User: The target is a eukaryotic ADF-H domain-containing protein.

Target sequence: MASGVALTDECLNVYLDLQSKKKYRYILYKLSDDFKEIVVDFAAPRDDSEDVKEAYDEFCGKLFAAENAGQGRYGVFDVHYQVDSRELDKVVFITWVTDSLPIKQKMLYASSNKALRAKMTGIHTEIQCNDASDLKLENVIAKCRQKSYE

Starting nanobody: EVQLVESGGGLVQPGGSLRLSCAASGFDFRYYRMSWVRQAPGKGLEWIGRINYLGDTDYNPSLKSLVTISRDNSKNTLYLQMNSLRAEDTATYYCARQNSPKYYKGLAGLDYWGQGTTVTVSS

Backbone model:
Amino acid sequence: MASGVALTDECLNVYLDLQSKKKYRYILYKLSDDFKEIVVDFAAPRDDSEDVKEAYDEFCGKLFAAENAGQGRYGVFDVHYQVDSRELDKVVFITWVTDSLPIKQKMLYASSNKALRAKMTGIHTEIQCNDASDLKLENVIAKCRQKSYE
Amino acid sequence: EVQLVESGGGLVQPGGSLRLSCAASGFDFRYYRMSWVRQAPGKGLEWIGRINYLGDTDYNPSLKSLVTISRDNSKNTLYLQMNSLRAEDTATYYCARQNSPKYYKGLAGLDYWGQGTTVTVSS
């Protein structure tokens, strides 16, 4: 089995708190140190006084810190944006696996993606991010807009 | 060791333009937000703006129309473009590195500072 990596119950529970209860703005997931599990790395409480650009800046900062440490991440971000007079919230799933990662980690993140995603209902858009240009918020929003509801 | 070295200061006439540079070394510049800060003679520190690892900027609202911050990660260099300079823009200008995952505007979270470069706006 290519994906022998297990998901903790916390991974799904924290996701549901974001998706259903709007408790979090974003969540980061990572491989455990022994590479046997996907675990929650960080869950950012929602702060309605904080603009989405600020929260996204923090989210990306954590992704870059992970890359600097030779690690990947999965991210879930509740993107808020406006189309005409409508305000929209879309939950985006981001895979952060860059060329700097060791091959074993690249394979484990790639093979574990489907298992994690299968349990996450309500994801609007999934994005594979390999470098900084993939993370630009305007590009993420543009992908969200390409889906229906616009 | 972390080093930040500002350059490009000098005497400039009112109405003129100037571009300052900040050469970074001793850390991976790509992964850090950077800020420009200035201090006029006898005054406190005034945050000018910041730029994140993606090139997105935020500015002090009072200076927003006068300045542009940019970065070139391939050269490990931060830039400050200033236009329509006036006497009140005379100051020592510092670049500074932010070492906090939390988003801050202003002076919070700045862990390393350059020695500064002086801009004098006068005839």

Advisor: Every structure and every rise or fall in binding discussed here is a computed prediction, unconfirmed by measurement.

User: With residues numbered sequentially along each chain, what do the binder substitutions N52K and K102N do to affinity for the target?

Advisor: They are predicted to lower it. The pair adds a positive charge to CDR2 and removes one from CDR3. Neither this variant nor the starting design can be placed reliably on the target, so contacts cannot explain the loss. The starting design remains the running best.

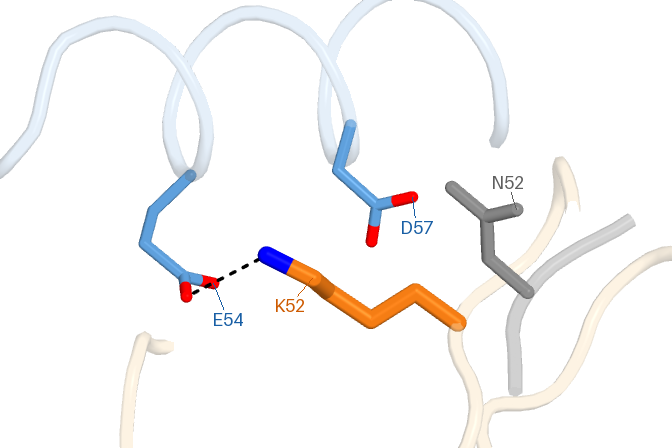
Binder substitution N52K near target E54 and D57, with the old side chain gray, the new one orange and target residues blue. These views use one predicted model apiece and draw its polar contacts as dashes; the text follows the consensus of the predictions, so the two can differ.

User: Is Y31T with P101Y a gain-of-affinity pair?

Advisor: No, it reduces predicted affinity. CDR1 loses an aromatic ring, while CDR3 gains one in place of a rigid proline. There is still no dependable pose to interpret, and both substitutions are dropped.

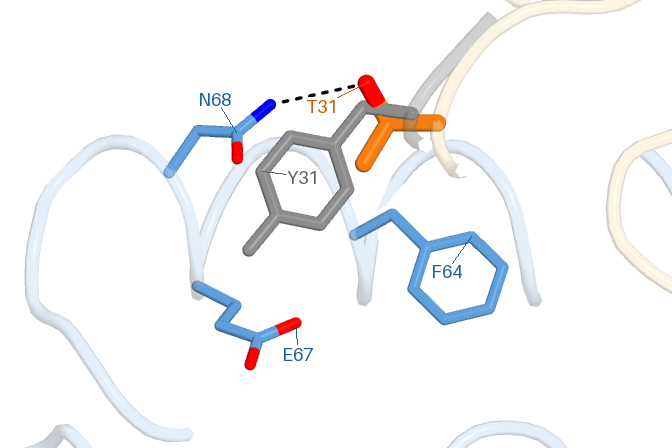
Binder substitution Y31T beside target F64, E67 and N68.

User: Would Y31H, Y53F, D58G and P101N together tighten or loosen the grip on the target?

Advisor: Loosen it, according to the prediction. All three binding loops change at once and the binder's placement stays uncertain, so no single substitution can be blamed. The starting design stands.

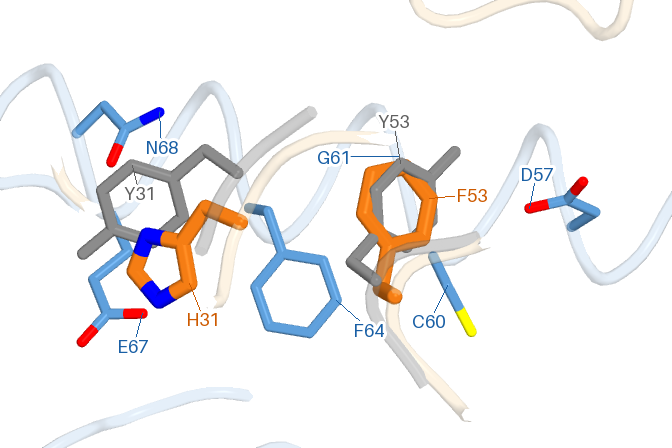
Binder substitutions Y53F and Y31H with target D57, C60, G61, F64, E67 and N68.

User: We are deciding which designs to keep, so should the variant with D28N and P101F bind worse than the running best?

Advisor: No, it is predicted to bind better, and it becomes the running best. A credible pose now appears. In CDR1, binder N28 hydrogen-bonds to target N68, and in CDR3, F101 lies against target G61, K62 and A65.

Glycine and alanine leave room on a helix surface, which plausibly suits a flat phenyl ring. Removing the aspartate's charge may also help near this acidic helix. The substitutions arrive together, so neither gets sole credit.

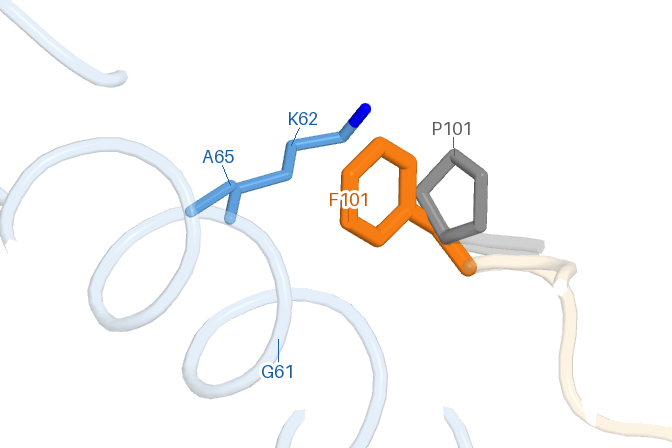
Binder substitution P101F beside target G61, K62 and A65.

User: What does Y53W do to the binder's affinity?

Advisor: It lowers the computed affinity. Binder Y53, in CDR2, rests against target C60, G61 and F64, whereas the tryptophan variant has no trustworthy pose. The larger ring may be hard to accommodate in this version of the binder, but there are no new contacts to confirm that. The running best is unchanged.

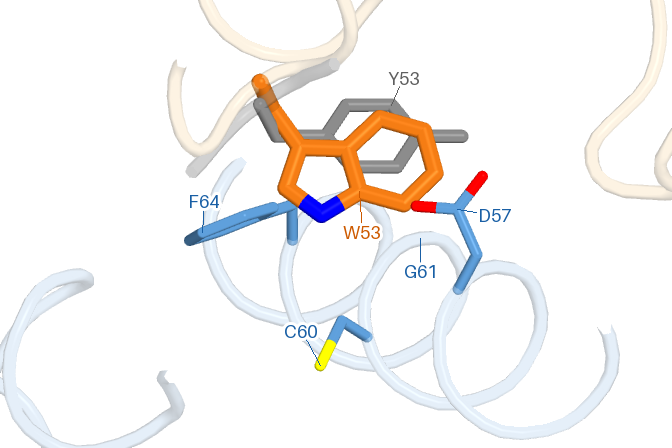
Binder substitution Y53W with target D57, C60, G61 and F64.

User: Is K102Y a gain-of-affinity substitution?

Advisor: No, it is expected to reduce affinity. Binder K102, in CDR3, only grazes target E50 and E58, yet with tyrosine the pose becomes uncertain. A positive charge near two glutamates may provide attraction even without close contact. The lysine stays.

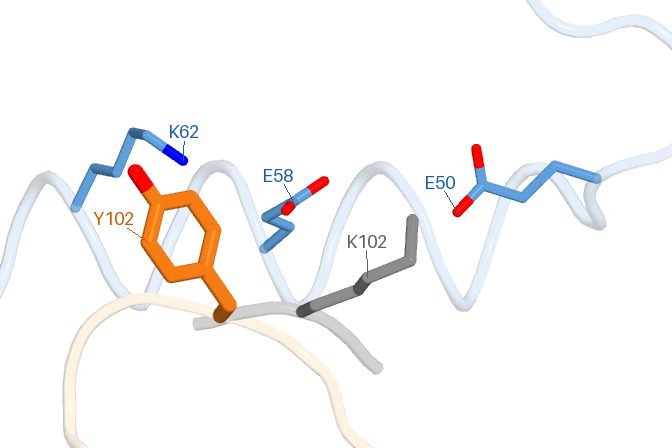
Binder substitution K102Y near target E50, E58 and K62.

User: Would G106S tighten or loosen the grip?

Advisor: The prediction is that it tightens it, so S106 joins the running best. Neither glycine nor serine at this CDR3 position makes lasting contact with the target. Elsewhere, though, binder R33 gains a hydrogen bond to the backbone of target D57, and binder R50 gains a salt bridge with the same aspartate. Serine is less flexible than glycine, so it may act indirectly by steadying the loop and its neighbors.

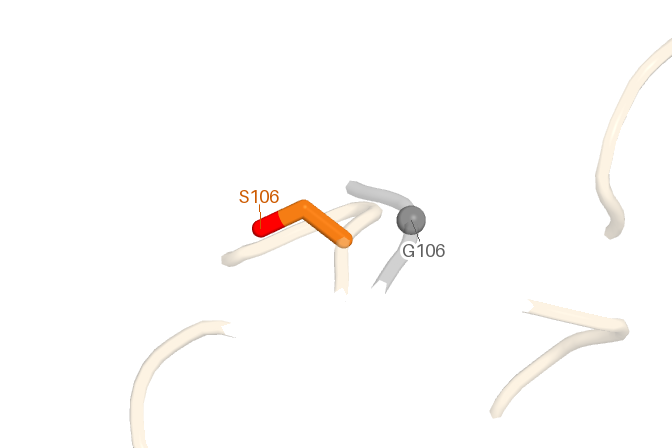
Binder substitution G106S, with no target residue near enough to show.

User: Should the D111A variant bind worse than the running best?

Advisor: Yes, it is predicted to bind worse, and the variant is set aside. Binder position 111, in CDR3, has no persistent contact with the target as either aspartate or alanine, so the contacts leave this loss unexplained.

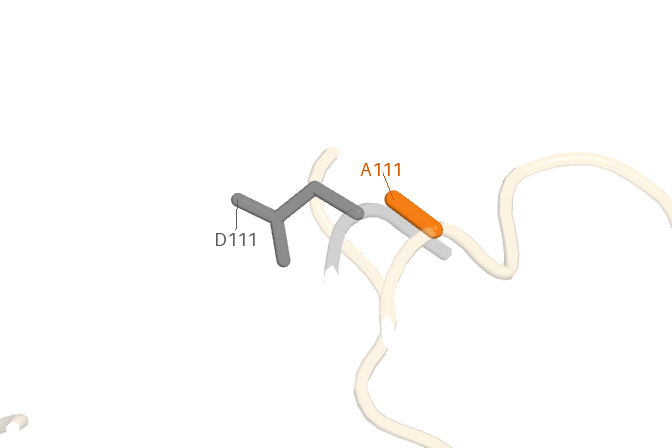
Binder substitution D111A, with no target residue close enough to appear.

User: What do F29I and Y53W together do to affinity?

Advisor: They raise predicted affinity by a large margin, and both are carried forward. Binder position 29, in CDR1, makes no regular target contact before or after. Binder Y53 hydrogen-bonds to the backbone of target D57 and G61 and sits against C60, G61 and F64. W53 keeps that packing, extends it to target D57, and hydrogen-bonds to both the backbone and side chain of that aspartate. The bond to G61 goes, as do those from binder R33 to the target's D57 backbone and from the binder's Y103 backbone to target E58.

The broader ring plausibly covers more of the helix. Yet Y53W alone is unfavorable in the fifth round, so its value seems to depend on its surroundings. I29, the S106 acquired since, or both may help it fit, and F29I may contribute in its own right.

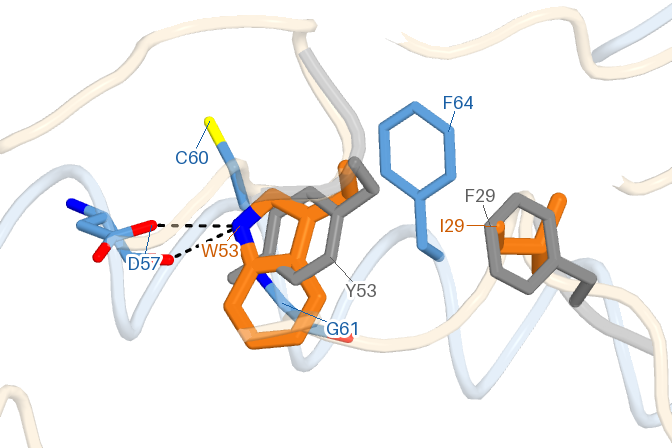
Binder substitutions Y53W and F29I with target D57, C60, G61 and F64.

User: Is the combination of Q98D, S100N, Y103A and D111A a gain in affinity?

Advisor: Yes, modelled affinity improves, and all four CDR3 substitutions enter the running best. Binder positions 98, 100 and 111 have no sustained target contact in either form. Binder Y103 leans on target E54 and D57, while A103 only brushes D57. Meanwhile, binder F101 gains packing against target E58, and binder L54 loses its packing against target K136.

The loop may settle in a way that seats F101 better, though no substitution is isolated here. D111A is unfavorable alone in the eighth round, so it may simply be tolerated alongside the others.

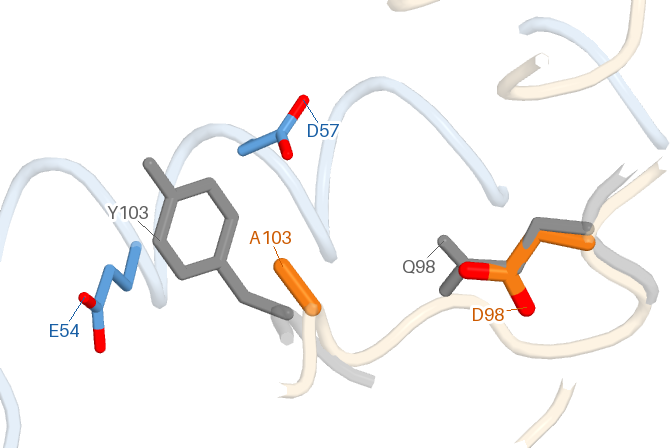
Binder substitutions Y103A and Q98D with target E54 and D57.

User: On this background, would K102Y tighten or loosen the grip?

Advisor: It is predicted to loosen it, so K102 is retained. The binder's lysine now forms salt bridges with target E50 and E58, and tyrosine replaces them with no stable contact. Binder W53 also loses its hydrogen bonds to target D57, and binder F101 comes away from target E58. A new hydrogen bond from binder Y31 to target E67 and renewed packing of binder L54 on target K136 apparently do not compensate. Both rounds with K102Y suggest that this acidic patch prefers a positive partner.

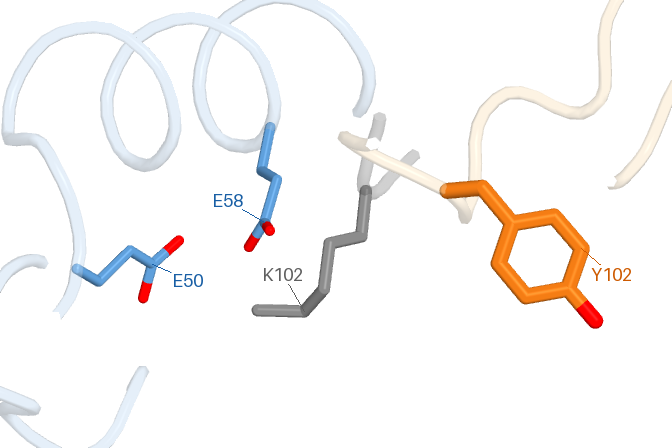
Binder substitution K102Y beside target E50 and E58.

User: Should we expect the variant with Y31W and Y32M to bind worse than the running best?

Advisor: Yes, far worse in the prediction, and it is discarded. In CDR1, binder Y31 nestles against target F64, E67 and N68, while binder Y32 just reaches N68. After the substitutions, the binder has no reliable placement. Tryptophan may fit poorly at 31, or the ring at 32 may support the loop, but this round cannot separate those possibilities.

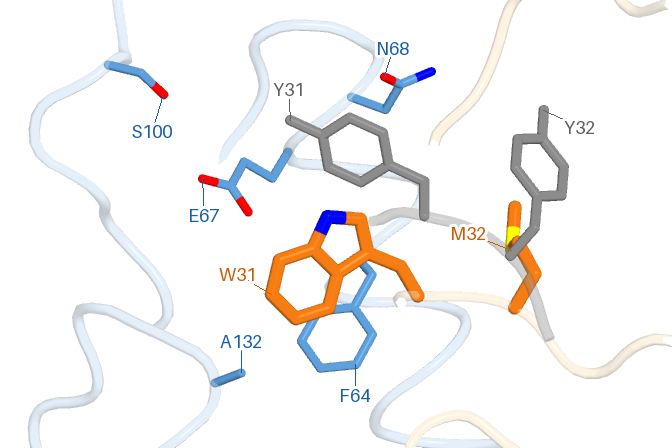
Binder substitutions Y31W and Y32M with target residues including F64, E67 and N68.

User: What do R30F and L54D do to affinity?

Advisor: They lower predicted affinity sharply, so neither is kept. Binder R30, in CDR1, lies against target F64 and forms salt bridges with E67 and D131, whereas F30 holds no consistent contact. Binder L54, in CDR2, sits among target C60, F64, A132 and L135, with a backbone hydrogen bond to K136. D54 instead touches target K136 and forms a salt bridge with target K53, but lies close to the like charge of target D57.

The pose shifts as well. Binder W53 loses its packing and backbone bond with target D57 and meets A132 and L135, while binder Y31 trades packing on target N68 for a hydrogen bond to E67. The likely cost is some mix of lost charge pairing and a charged group replacing leucine at a nonpolar patch.

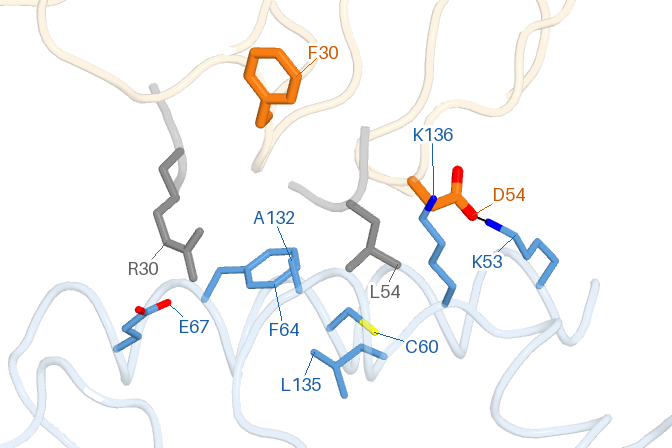
Binder substitutions L54D and R30F with target K53, C60, F64, E67, A132, L135 and K136.

User: Is the set N52F, W53Y, L54I and F101R a gain in affinity?

Advisor: No, computed affinity falls steeply, and the running best stays. Binder N52 hydrogen-bonds to target D57, whereas F52 only presses against target K53 and D57. Binder Y53 has a backbone hydrogen bond with target D57 but lacks tryptophan's contact with C60. Binder I54 stays on the nonpolar patch, losing target A132 and adding packing on Y56 and K136. Binder R101 gains a salt bridge with target E58 but gives up the phenyl ring's packing along the helix. Binder R30 also loses contact with target F64 and D131.

The blame cannot be divided, but a new salt bridge seems insufficient to offset the poorer overall fit.

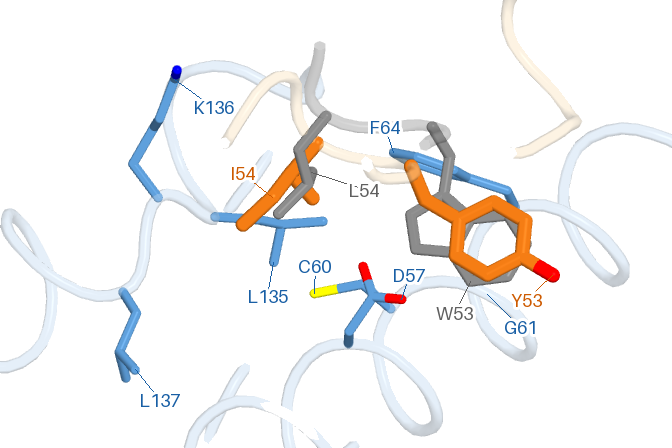
Binder substitutions L54I and W53Y with target residues including D57, C60, F64, L135 and K136.

User: Would Y31P with A103Y tighten or loosen the grip?

Advisor: Loosen it greatly, by prediction, so the pair is dropped. Binder P31 still meets target F64 and N68 but loses the tyrosine's contact with E67. Binder Y103 rests on target E54, replacing alanine's faint contact with D57, and binder F101 loses its packing against target E58.

Proline may distort CDR1. The change at F101 also reverses what accompanies Y103A in the tenth round, hinting that bulk at 103 disturbs CDR3, although neither round tests that position alone.

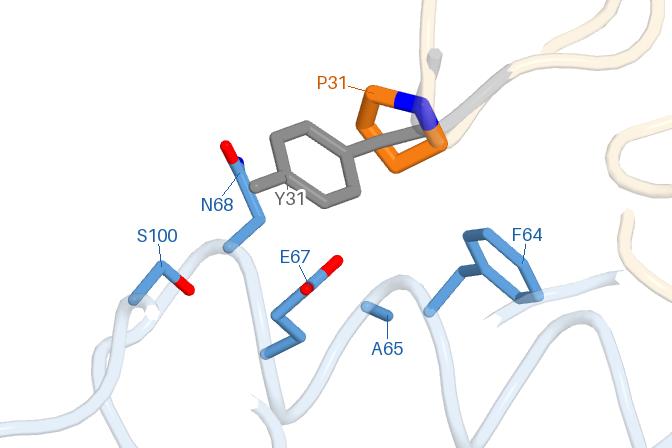
Binder substitution Y31P with target residues including F64, A65, E67 and N68.

User: Which design is best overall?

Advisor: The one from the tenth round, which is predicted to bind far better than the start and has a confidently modelled interface. It carries D28N, F29I, Y53W, Q98D, S100N, P101F, Y103A, G106S and D111A.

Final sequence: EVQLVESGGGLVQPGGSLRLSCAASGFNIRYYRMSWVRQAPGKGLEWIGRINWLGDTDYNPSLKSLVTISRDNSKNTLYLQMNSLRAEDTATYYCARDNNFKAYKSLAGLAYWGQGTTVTVSS

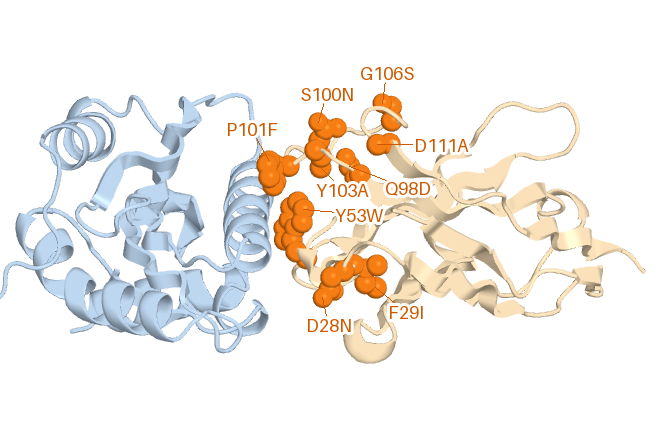
The whole final complex, with the target pale blue, the binder pale orange and side chains that differ from the start as orange spheres.

User: What does this target want from a binder?

Advisor: The predictions favor aromatic and nonpolar side chains covering the target helix from D57 to N68. Binder W53 covers target D57, C60, G61 and F64, binder F101 covers E58, G61, K62 and A65, and binder Y31 covers F64, E67 and N68. Binder L54 spans the patch from target C60 and F64 to A132 and L135.

Around that core, they favor complementary charges and hydrogen bonds: binder R30 with target E67 and D131, binder K102 with target E50 and E58, binder R33 and N52 with target D57, and binder D56 with target K136. Away from the contacts, they favor serine over glycine at binder position 106, and W53 appears in an improved design only alongside S106 and I29.

They argue against trading the binder's charge at 102 for tyrosine. Judging only from combined substitutions, they also disfavor removing the positive charge at 30, putting a charge at 54 or 101, and replacing Y31 or N52.